The target is an SRPBCC domain-containing protein from Bacteroidota.

Target sequence: MLFEFLSTPSGLSEWFCDDVNIRNGIYTFIWDGQLQQARLLKTIDDHLVRFQWVDKTDGSYFEFRIQRDDLTNDISLIVTDFADTASERESSKLLWQSQVEKLMHIIGSIF

Starting nanobody, numbered sequentially along the chain: QVQLQESGGGLVQPGGSLRLSCAASGSGVRINAAGWYRQDPGKGRELVALITSGGSTEYAGSVKGRFTISRDNAKNTVYLEMSSLKPEDTAVYYCNALVSSPSLPLILFWGQGTQVTVSS

Here is the predicted structure of the unmutated complex.
Amino acid sequence: MLFEFLSTPSGLSEWFCDDVNIRNGIYTFIWDGQLQQARLLKTIDDHLVRFQWVDKTDGSYFEFRIQRDDLTNDISLIVTDFADTASERESSKLLWQSQVEKLMHIIGSIF
Amino acid sequence: QVQLQESGGGLVQPGGSLRLSCAASGSGVRINAAGWYRQDPGKGRELVALITSGGSTEYAGSVKGRFTISRDNAKNTVYLEMSSLKPEDTAVYYCNALVSSPSLPLILFWGQGTQVTVSS
């Protein structure tokens, strides 16, 4: 359930973007009519999906990872945005914070 | 390692009040945003209340005017003040917290839940 919100067009469009289409492993995300494309780098069902923005040539990527703590059984979603500079990392964290807050509005319905 | 500690549940009579707490612990951890969700048996979790990073609050229609969500940044704790409780509020209540620190990625945690029972 949660993984579908991280990996599918219908799921991602509920919180991350206005719309998204997938073709040959390329996700075309749309915000306010503006397109941004990301390449799917890796997926592990119910655990991980990793993307790289196609306009980045520096090895940066972003990733959604689902974890369950073996001791407490708590579930967590870890959002990692690997960027080259501290300024880019801070800006990315603020944007991700905003987007994940949108996910929080719907998260109860997907459990 | 980040952990959430939930507390404040229990058994209460109709019309009563409870205060749920959700405290985050871990080196340098801050709660950016948090929500309380509740689960009826056999259904998904319903959003009850949400407090954003900017301090804006949102409530389910069924709890507006009776429940208040708040955040104490000094204690790294989010509270759900529940008043005028009804039998329909009986559920397991889950804290969901978006946390960060300078050294950690952005993490959205789900707590283990605490039982609230409203019954005569």
């Amino acid at each position: 359930m949660l993984f579908e919100f991280l990996s599918t067009p219908s799921g991602l469009s509920e919180w991350f973007c206005d719309d998204v289409n997938i073709r040959n492993g390329i996700y075309t995300f749309i915000w306010d009519g503006q397109l941004q494309q990301a390449r799917l780098l890796k997926t592990i069902d119910d655990h991980l999906v990793r993307f790289q923005w196609v306009d980045k040539t520096d090895g940066s990527y972003f990733e959604f990872r689902i974890q369950r703590d073996d001791l407490t059984n708590d579930i967590s979603l870890i959002v990692t945005d690997f960027a080259d500079t501290a300024s880019e990392r801070e800006s990315s964290k603020l944007l991700w914070q905003s987007q994940v807050e949108k996910l929080m509005h719907i998260i109860g319905s997907i459990f | 390692q980040v952990q959430l500690q939930e507390s404040g549940g229990g058994l209460v009579q109709p019309g009563g009040s409870l205060r749920l707490s959700c405290a985050a612990s871990g080196s340098g951890v801050r709660i950016n945003a948090a929500g309380w969700y509740r689960q009826d048996p056999g259904k998904g979790r319903e959003l009850v209340a949400l407090i954003t990073s900017g301090g804006s609050t949102e409530y389910a229609g069924s709890v507006k005017g009776r429940f208040t969500i708040s955040r104490d940044n000094a204690k790294n704790t989010v509270y759900l003040e529940m008043s005028s409780l009804k039998p329909e509020d009986t559920a397991v209540y889950y804290c969901n917290a978006l946390v960060s620190s300078p050294s950690l990625p952005l993490i959205l945690f789900w707590g283990q839940g605490t039982q609230v029972t409203v019954s005569s």

All structures and outcomes are computed rather than measured, with each effect obtained by comparing how favorable the predicted interfaces are.

## Design 1: S100D+L108E

The CDR3 replacements S100D+L108E give a large predicted loss, leaving no reliably placed complex. In the starting design, binder S100 only grazes target K93, whereas binder L108 makes a backbone hydrogen bond with target L77 and rests against target V100 and M104. Burying a carboxylate among these nonpolar side chains is the likely cost, although the two replacements are not separated.

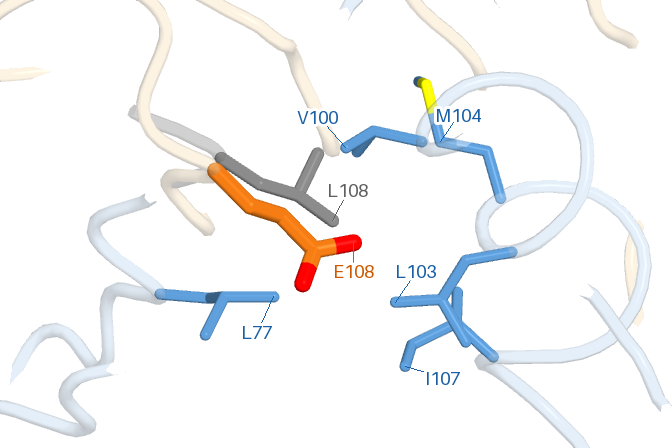
L108E, laid onto the earlier pose near target L77, V100 and M104, with the old side chain in gray, the new one in orange and target residues in blue. The close-ups each come from a single predicted structure, whose polar contacts are dashed; some don't hold up in repeat predictions, and the text doesn't count them.

## Design 2: L98I+L108V

L98I+L108V, also in CDR3, is predicted to diminish binding relative to the starting design. Binder residue 98 keeps target V100 but exchanges Q97 for E101 and M104, while V108 retains the leucine's contacts. In the framework, binder Y37 gives up its hydrogen bond to the target M104 backbone for one to H105. Both new side chains branch close to the backbone, which may disturb the fit despite their hydrophobicity.

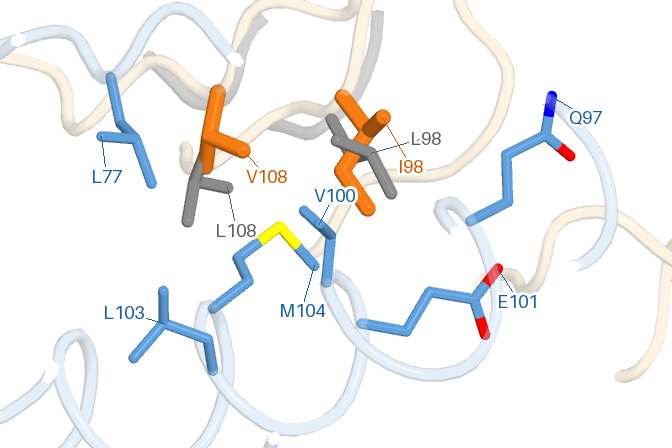
L98I+L108V among target L77, Q97, V100, E101 and M104.

## Design 3: A33L

In CDR1, A33L is computed to be unfavorable. The binder's alanine lies against target E101 and M104, and leucine reaches Q97 as well. However, binder S53 loses its hydrogen bonds to target E101, and binder L50 loses contact with target H105. The larger side chain appears to make room for itself at its neighbors' expense.

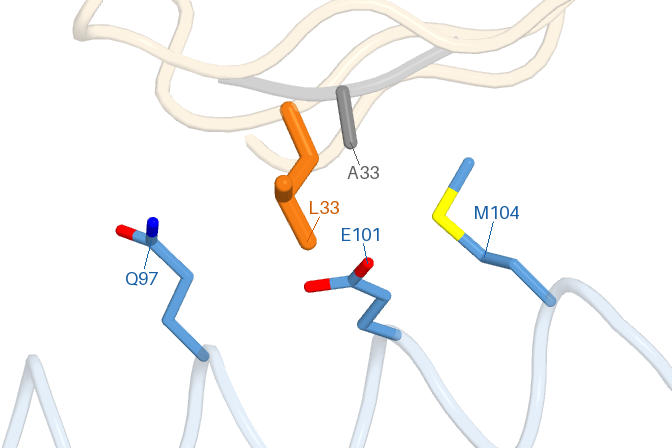
A33L beside target Q97, E101 and M104.

## Design 4: N32D+E58D

N32D+E58D, spanning CDR1 and CDR2, is predicted to boost binding. Binder D32 hydrogen-bonds to target Q97 as the asparagine did, and the shorter D58 keeps the bond to target H105 with less side-chain contact. Nearby, binder T52 meets target E101, and a hydrogen bond from binder S100 to target K93 replaces those from the backbone of binder S101 and L104. The added negative charge may suit that lysine, but neither replacement can be credited alone. Both are carried forward into the best design so far.

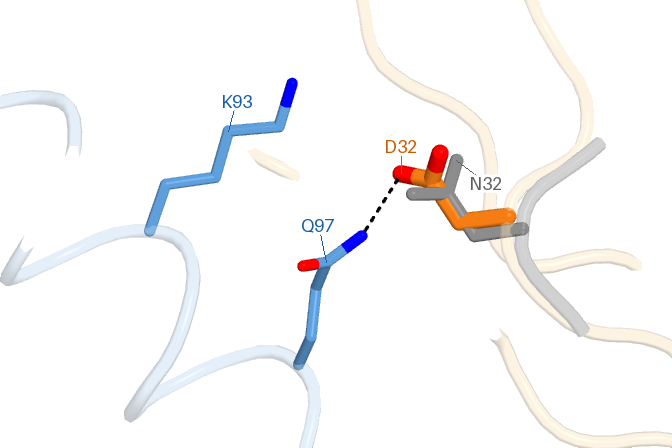
N32D near target K93 and Q97.

## Design 5: A33S

A33S leaves predicted binding essentially unchanged from the best design so far. Serine preserves the contacts with target E101 and M104 and adds a hydrogen bond to E101, which may only repay the cost of removing water from the polar groups. Read alongside A33L, this suggests that small size matters more here than polarity. The alanine is retained.

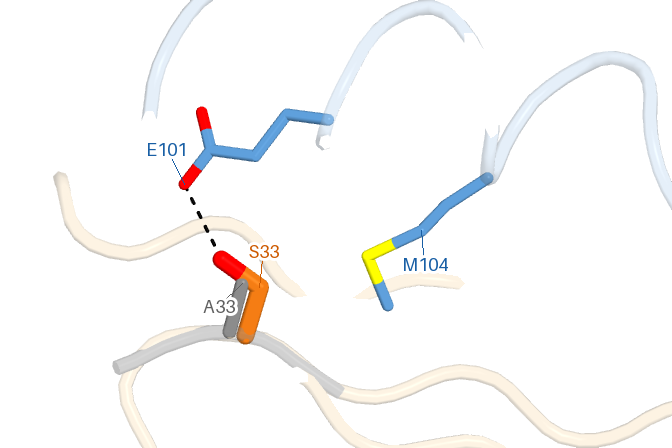
A33S next to target E101 and M104.

## Design 6: L98I

On its own, L98I is computed to be strongly unfavorable, and the binder can no longer be positioned with confidence. The original leucine fits against target Q97 and V100 on the helix. Since isoleucine has the same size and similar hydrophobicity, shape is the probable cause. The loss exceeds that in design 2, where the background differed and L108V was also present.

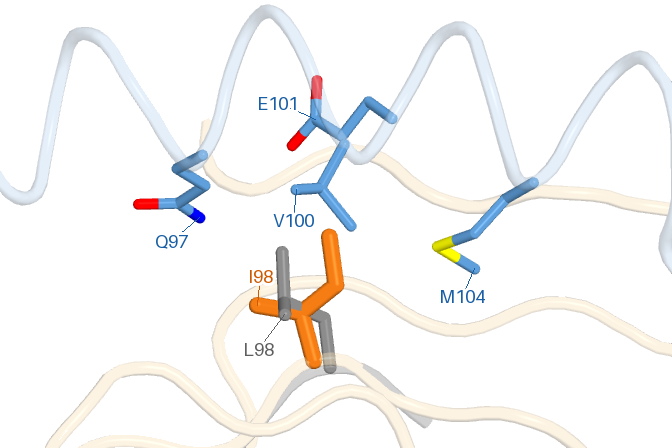
L98I facing target Q97, V100, E101 and M104.

## Design 7: L98G+L106P

A large predicted loss follows from L98G+L106P, with no dependable binding arrangement. Glycine removes the side chain that meets target Q97 and V100. Binder L106 normally touches target K93, W96 and Q97 and pairs its backbone with target V79, a strand interaction that proline, lacking an amide hydrogen, is poorly suited to make. Either replacement could account for the result.

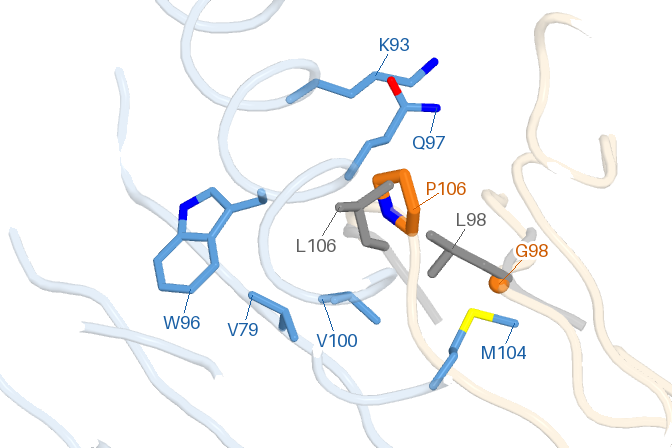
L98G+L106P, laid onto the earlier pose near target V79, K93, W96, Q97 and V100.

## Design 8: A33K+L106F

A33K+L106F is predicted to diminish binding sharply. Binder K33 still touches target E101 and M104, but the opposite charges form no modelled salt bridge. Binder F106 keeps target V79, K93 and W96 while losing Q97. The binder shifts, breaking the hydrogen bonds from its D32 to target Q97 and from its Y37 to target M104. Added bulk at either position may be responsible.

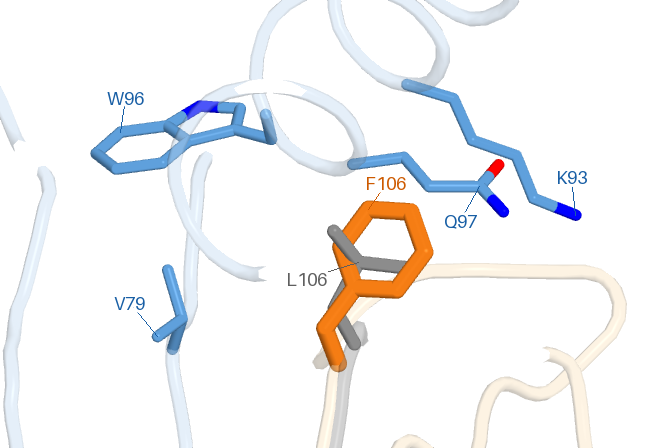
L106F beside target V79, K93, W96 and Q97.

## Design 9: S53G+L108E

With S53G+L108E, the predicted loss is large and the binder's placement is uncertain. Glycine removes the CDR2 hydroxyl that hydrogen-bonds to target E101, while glutamate again puts a charge beside target M104. The resemblance to design 1 points toward L108E, although it is accompanied by another replacement in both cases.

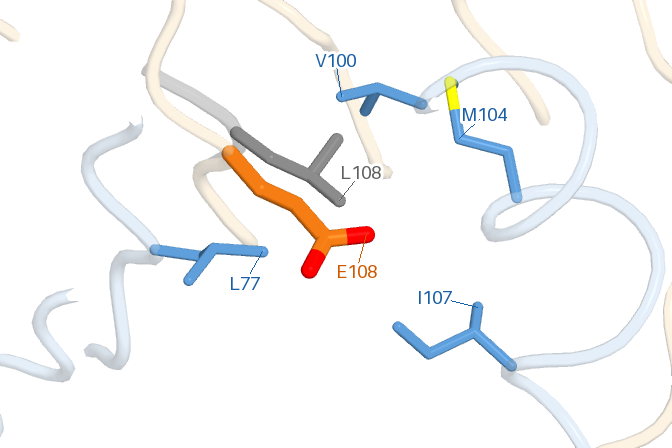
L108E, laid onto the earlier pose among target L77, V100, M104 and I107.

## Design 10: L98V

The single replacement L98V is computed to be strongly unfavorable and yields no trustworthy model of the complex. Valine is shorter than the leucine that reaches target Q97 and V100, and it branches at the same carbon as isoleucine. Together, the two single replacements suggest that this position needs leucine's particular shape.

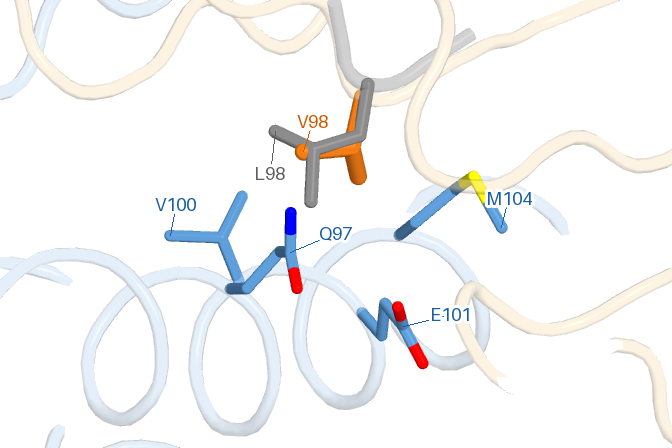
L98V facing target Q97, V100, E101 and M104.

## Design 11: S100W+I107Y

S100W+I107Y produces a large predicted loss. Binder W100 leans against target K93 without the serine's hydrogen bond, and binder Y107 touches target I78 as the isoleucine did. Between them, binder L106 loses contact with target K93 and Q97. The aromatic rings find no new partners, and one or both may unsettle CDR3.

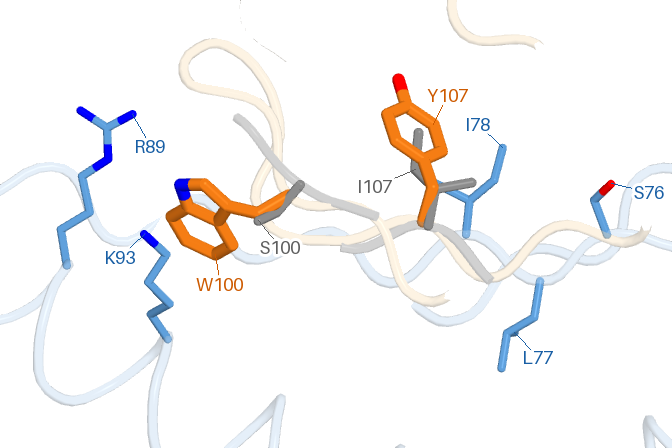
S100W+I107Y near target S76, I78, R89 and K93.

## Design 12: T52W

The CDR2 replacement T52W is predicted to diminish binding. Tryptophan keeps the threonine's contact with target E101 and extends to H105. In the framework, however, binder Y37 loses target I107 and binder R45 loses target G108. Accommodating the ring seems to loosen the hold on the end of the target helix.

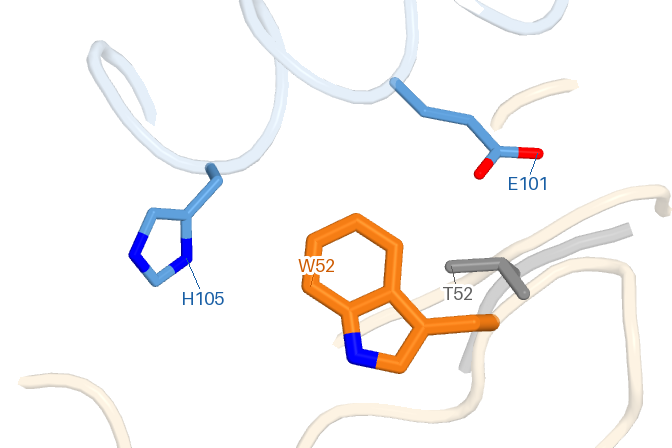
T52W beside target E101 and H105.

## Design 13: D32T+L108W

D32T+L108W is computed to be strongly unfavorable. Binder T32 maintains the hydrogen bond to target Q97 but lacks aspartate's charge. Binder W108 keeps its backbone pairing and spreads beyond target M104 to L77, V100, L103 and I107, while binder R45 loses its backbone bonds to target G108 and S109. Overfilling this hydrophobic groove is a plausible cause, though the lost charge may contribute.

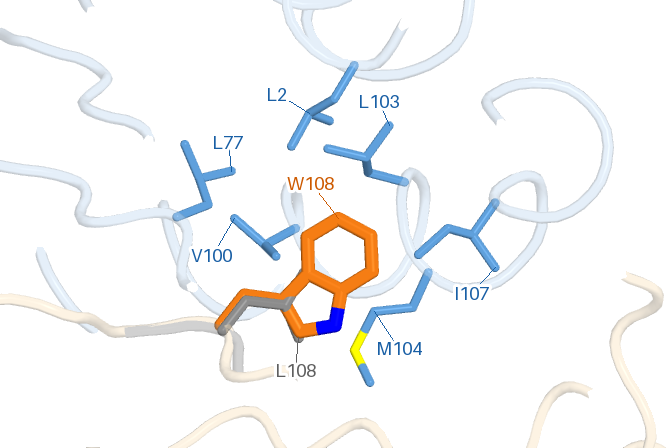
L108W among target L77, V100, L103, M104 and I107.

## Design 14: S101G

In CDR3, S101G gives a predicted gain. The serine has no persistent target contact, whereas the glycine backbone hydrogen-bonds to target K93, and binder L104 settles against target D81, K93 and W96. Glycine's wider range of backbone angles probably lets the loop fold closer to the target. Some framework contacts disappear, including the backbone bond between binder W110 and target I75. S101G joins N32D+E58D in the best design so far.

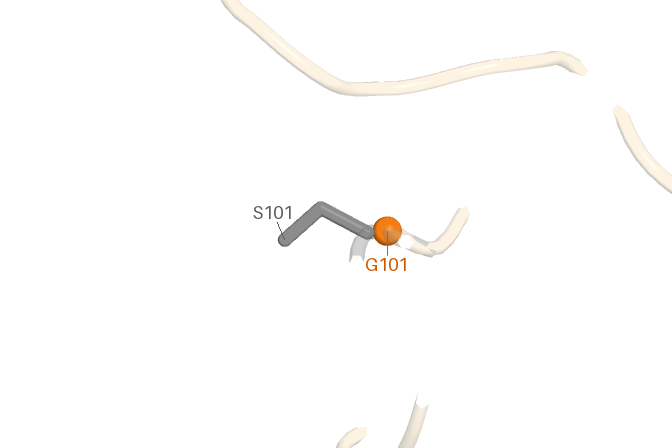
S101G, with no target residue close enough to be drawn.

## Design 15: L106V

Against this updated design, L106V brings a predicted loss. Valine retains the backbone bond to target V79 and the contacts with K93 and W96, but falls short of Q97. Binder D58 also loses its hydrogen bond to target H105, although binder W110 regains its pairing with target I75. Leucine's reach appears to help connect the target's strand and helix.

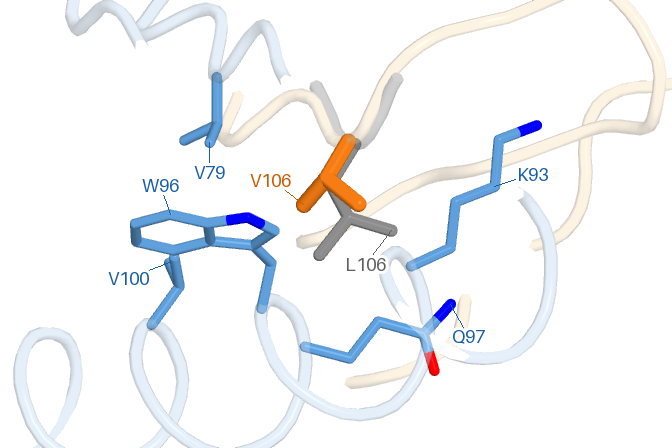
L106V near target V79, K93, W96 and Q97.

## Design 16: L104I+L106N

L104I+L106N is predicted to diminish binding greatly. Binder I104 keeps none of the leucine's contacts with target D81, K93 and W96, and binder N106 merely brushes W96, without the backbone bond to V79. The binder moves, losing hydrogen bonds to target K93, Q97 and H105. A polar amide probably suits the site beside W96 poorly, but the altered branching at position 104 may also matter.

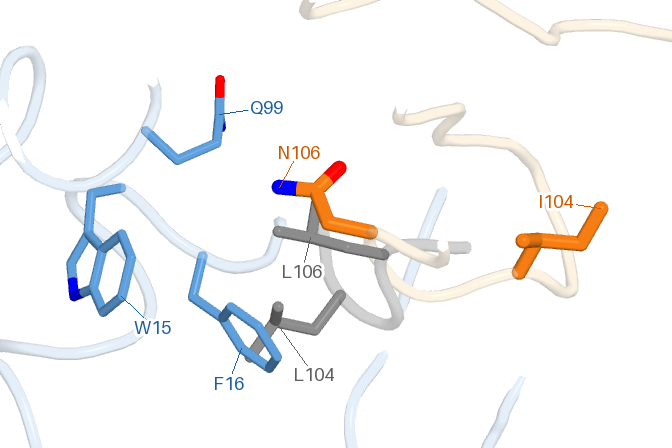
L104I+L106N, with the old binder laid onto the new pose, near target W15, F16 and Q99.

## Design 17: L50A

L50A in CDR2 is computed to be unfavorable. The leucine covers target M104 and H105, and alanine maintains contact with neither. Binder A33 and Y37 also lose their interactions with target M104, and binder D32 its hydrogen bond to target Q97, despite new contacts for binder R45. This suggests that L50 helps seat the helix for the surrounding residues.

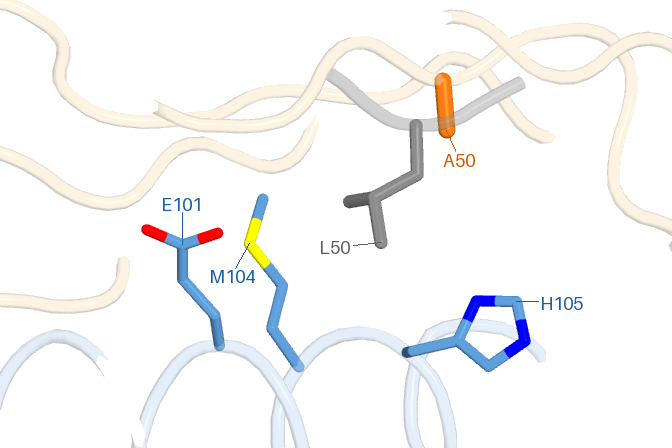
L50A opposite target E101, M104 and H105.

## Design 18: G54A

G54A is computed to be neutral. Neither glycine nor alanine at this CDR2 position makes lasting contact with the target, so the added methyl group presumably has little to affect. The glycine is retained.

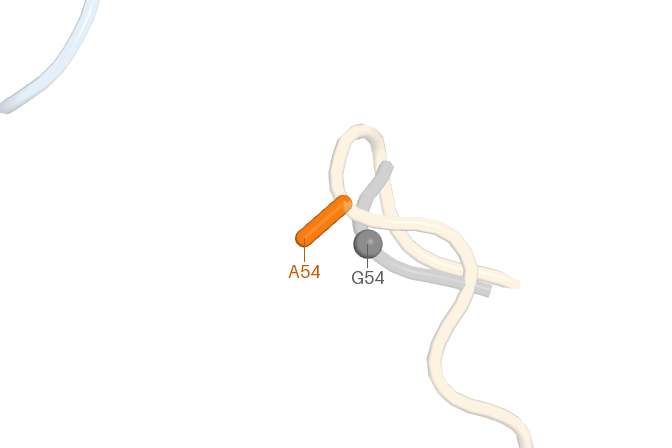
G54A, with no target residue near enough to be shown.

## The resulting design and the target's preferences

The best design overall is design 14, which carries N32D+E58D+S101G. Its interface is modelled with confidence and represents a large predicted gain over the starting nanobody.

Final sequence: QVQLQESGGGLVQPGGSLRLSCAASGSGVRIDAAGWYRQDPGKGRELVALITSGGSTDYAGSVKGRFTISRDNAKNTVYLEMSSLKPEDTAVYYCNALVSGPSLPLILFWGQGTQVTVSS

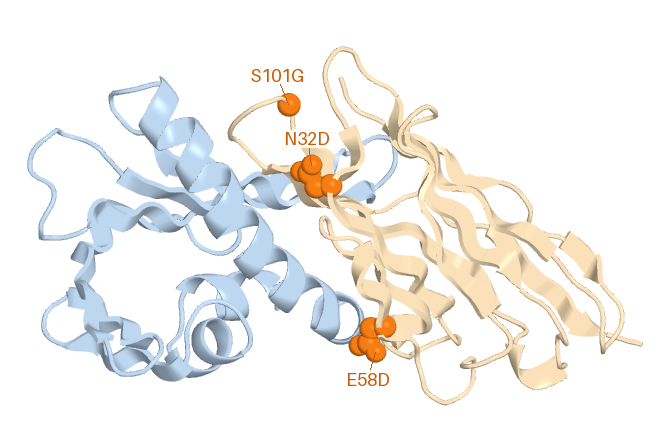
The final complex, with the target in pale blue, the binder in pale orange and the side chains that differ from the start as orange spheres.

The predictions favor a binder that pairs with the target's strand while covering the adjacent helix. Binder L106 and L108 make backbone bonds to target V79 and L77, and their side chains, with those of L98 and L50, cover the helix from target K93 to H105. Leucine is preferred at all four positions, most directly shown at 50, 98 and 106, where single replacements give predicted losses. Binder L104 adds contact around target W96, and framework Y37, R45 and W110 hold the end of the helix.

Around this core, the predictions favor compact polar residues: binder D32 toward target Q97, S53 toward E101, D58 toward H105 and S100 toward K93, with the two aspartates supported only as a pair. Glycine suits binder position 101, position 33 accepts alanine or serine, and position 54 tolerates alanine.

The predictions weigh against early branching at binder positions 98 and 106, truncation at 50, and bulk at 33 and 52. Combined replacements also caution against charge or a large ring at 108, and against proline, a polar side chain or an aromatic ring at 106. A larger side chain that touches more of this target tends to displace neighboring interactions, so the models favor preserving a close fit along the whole helix.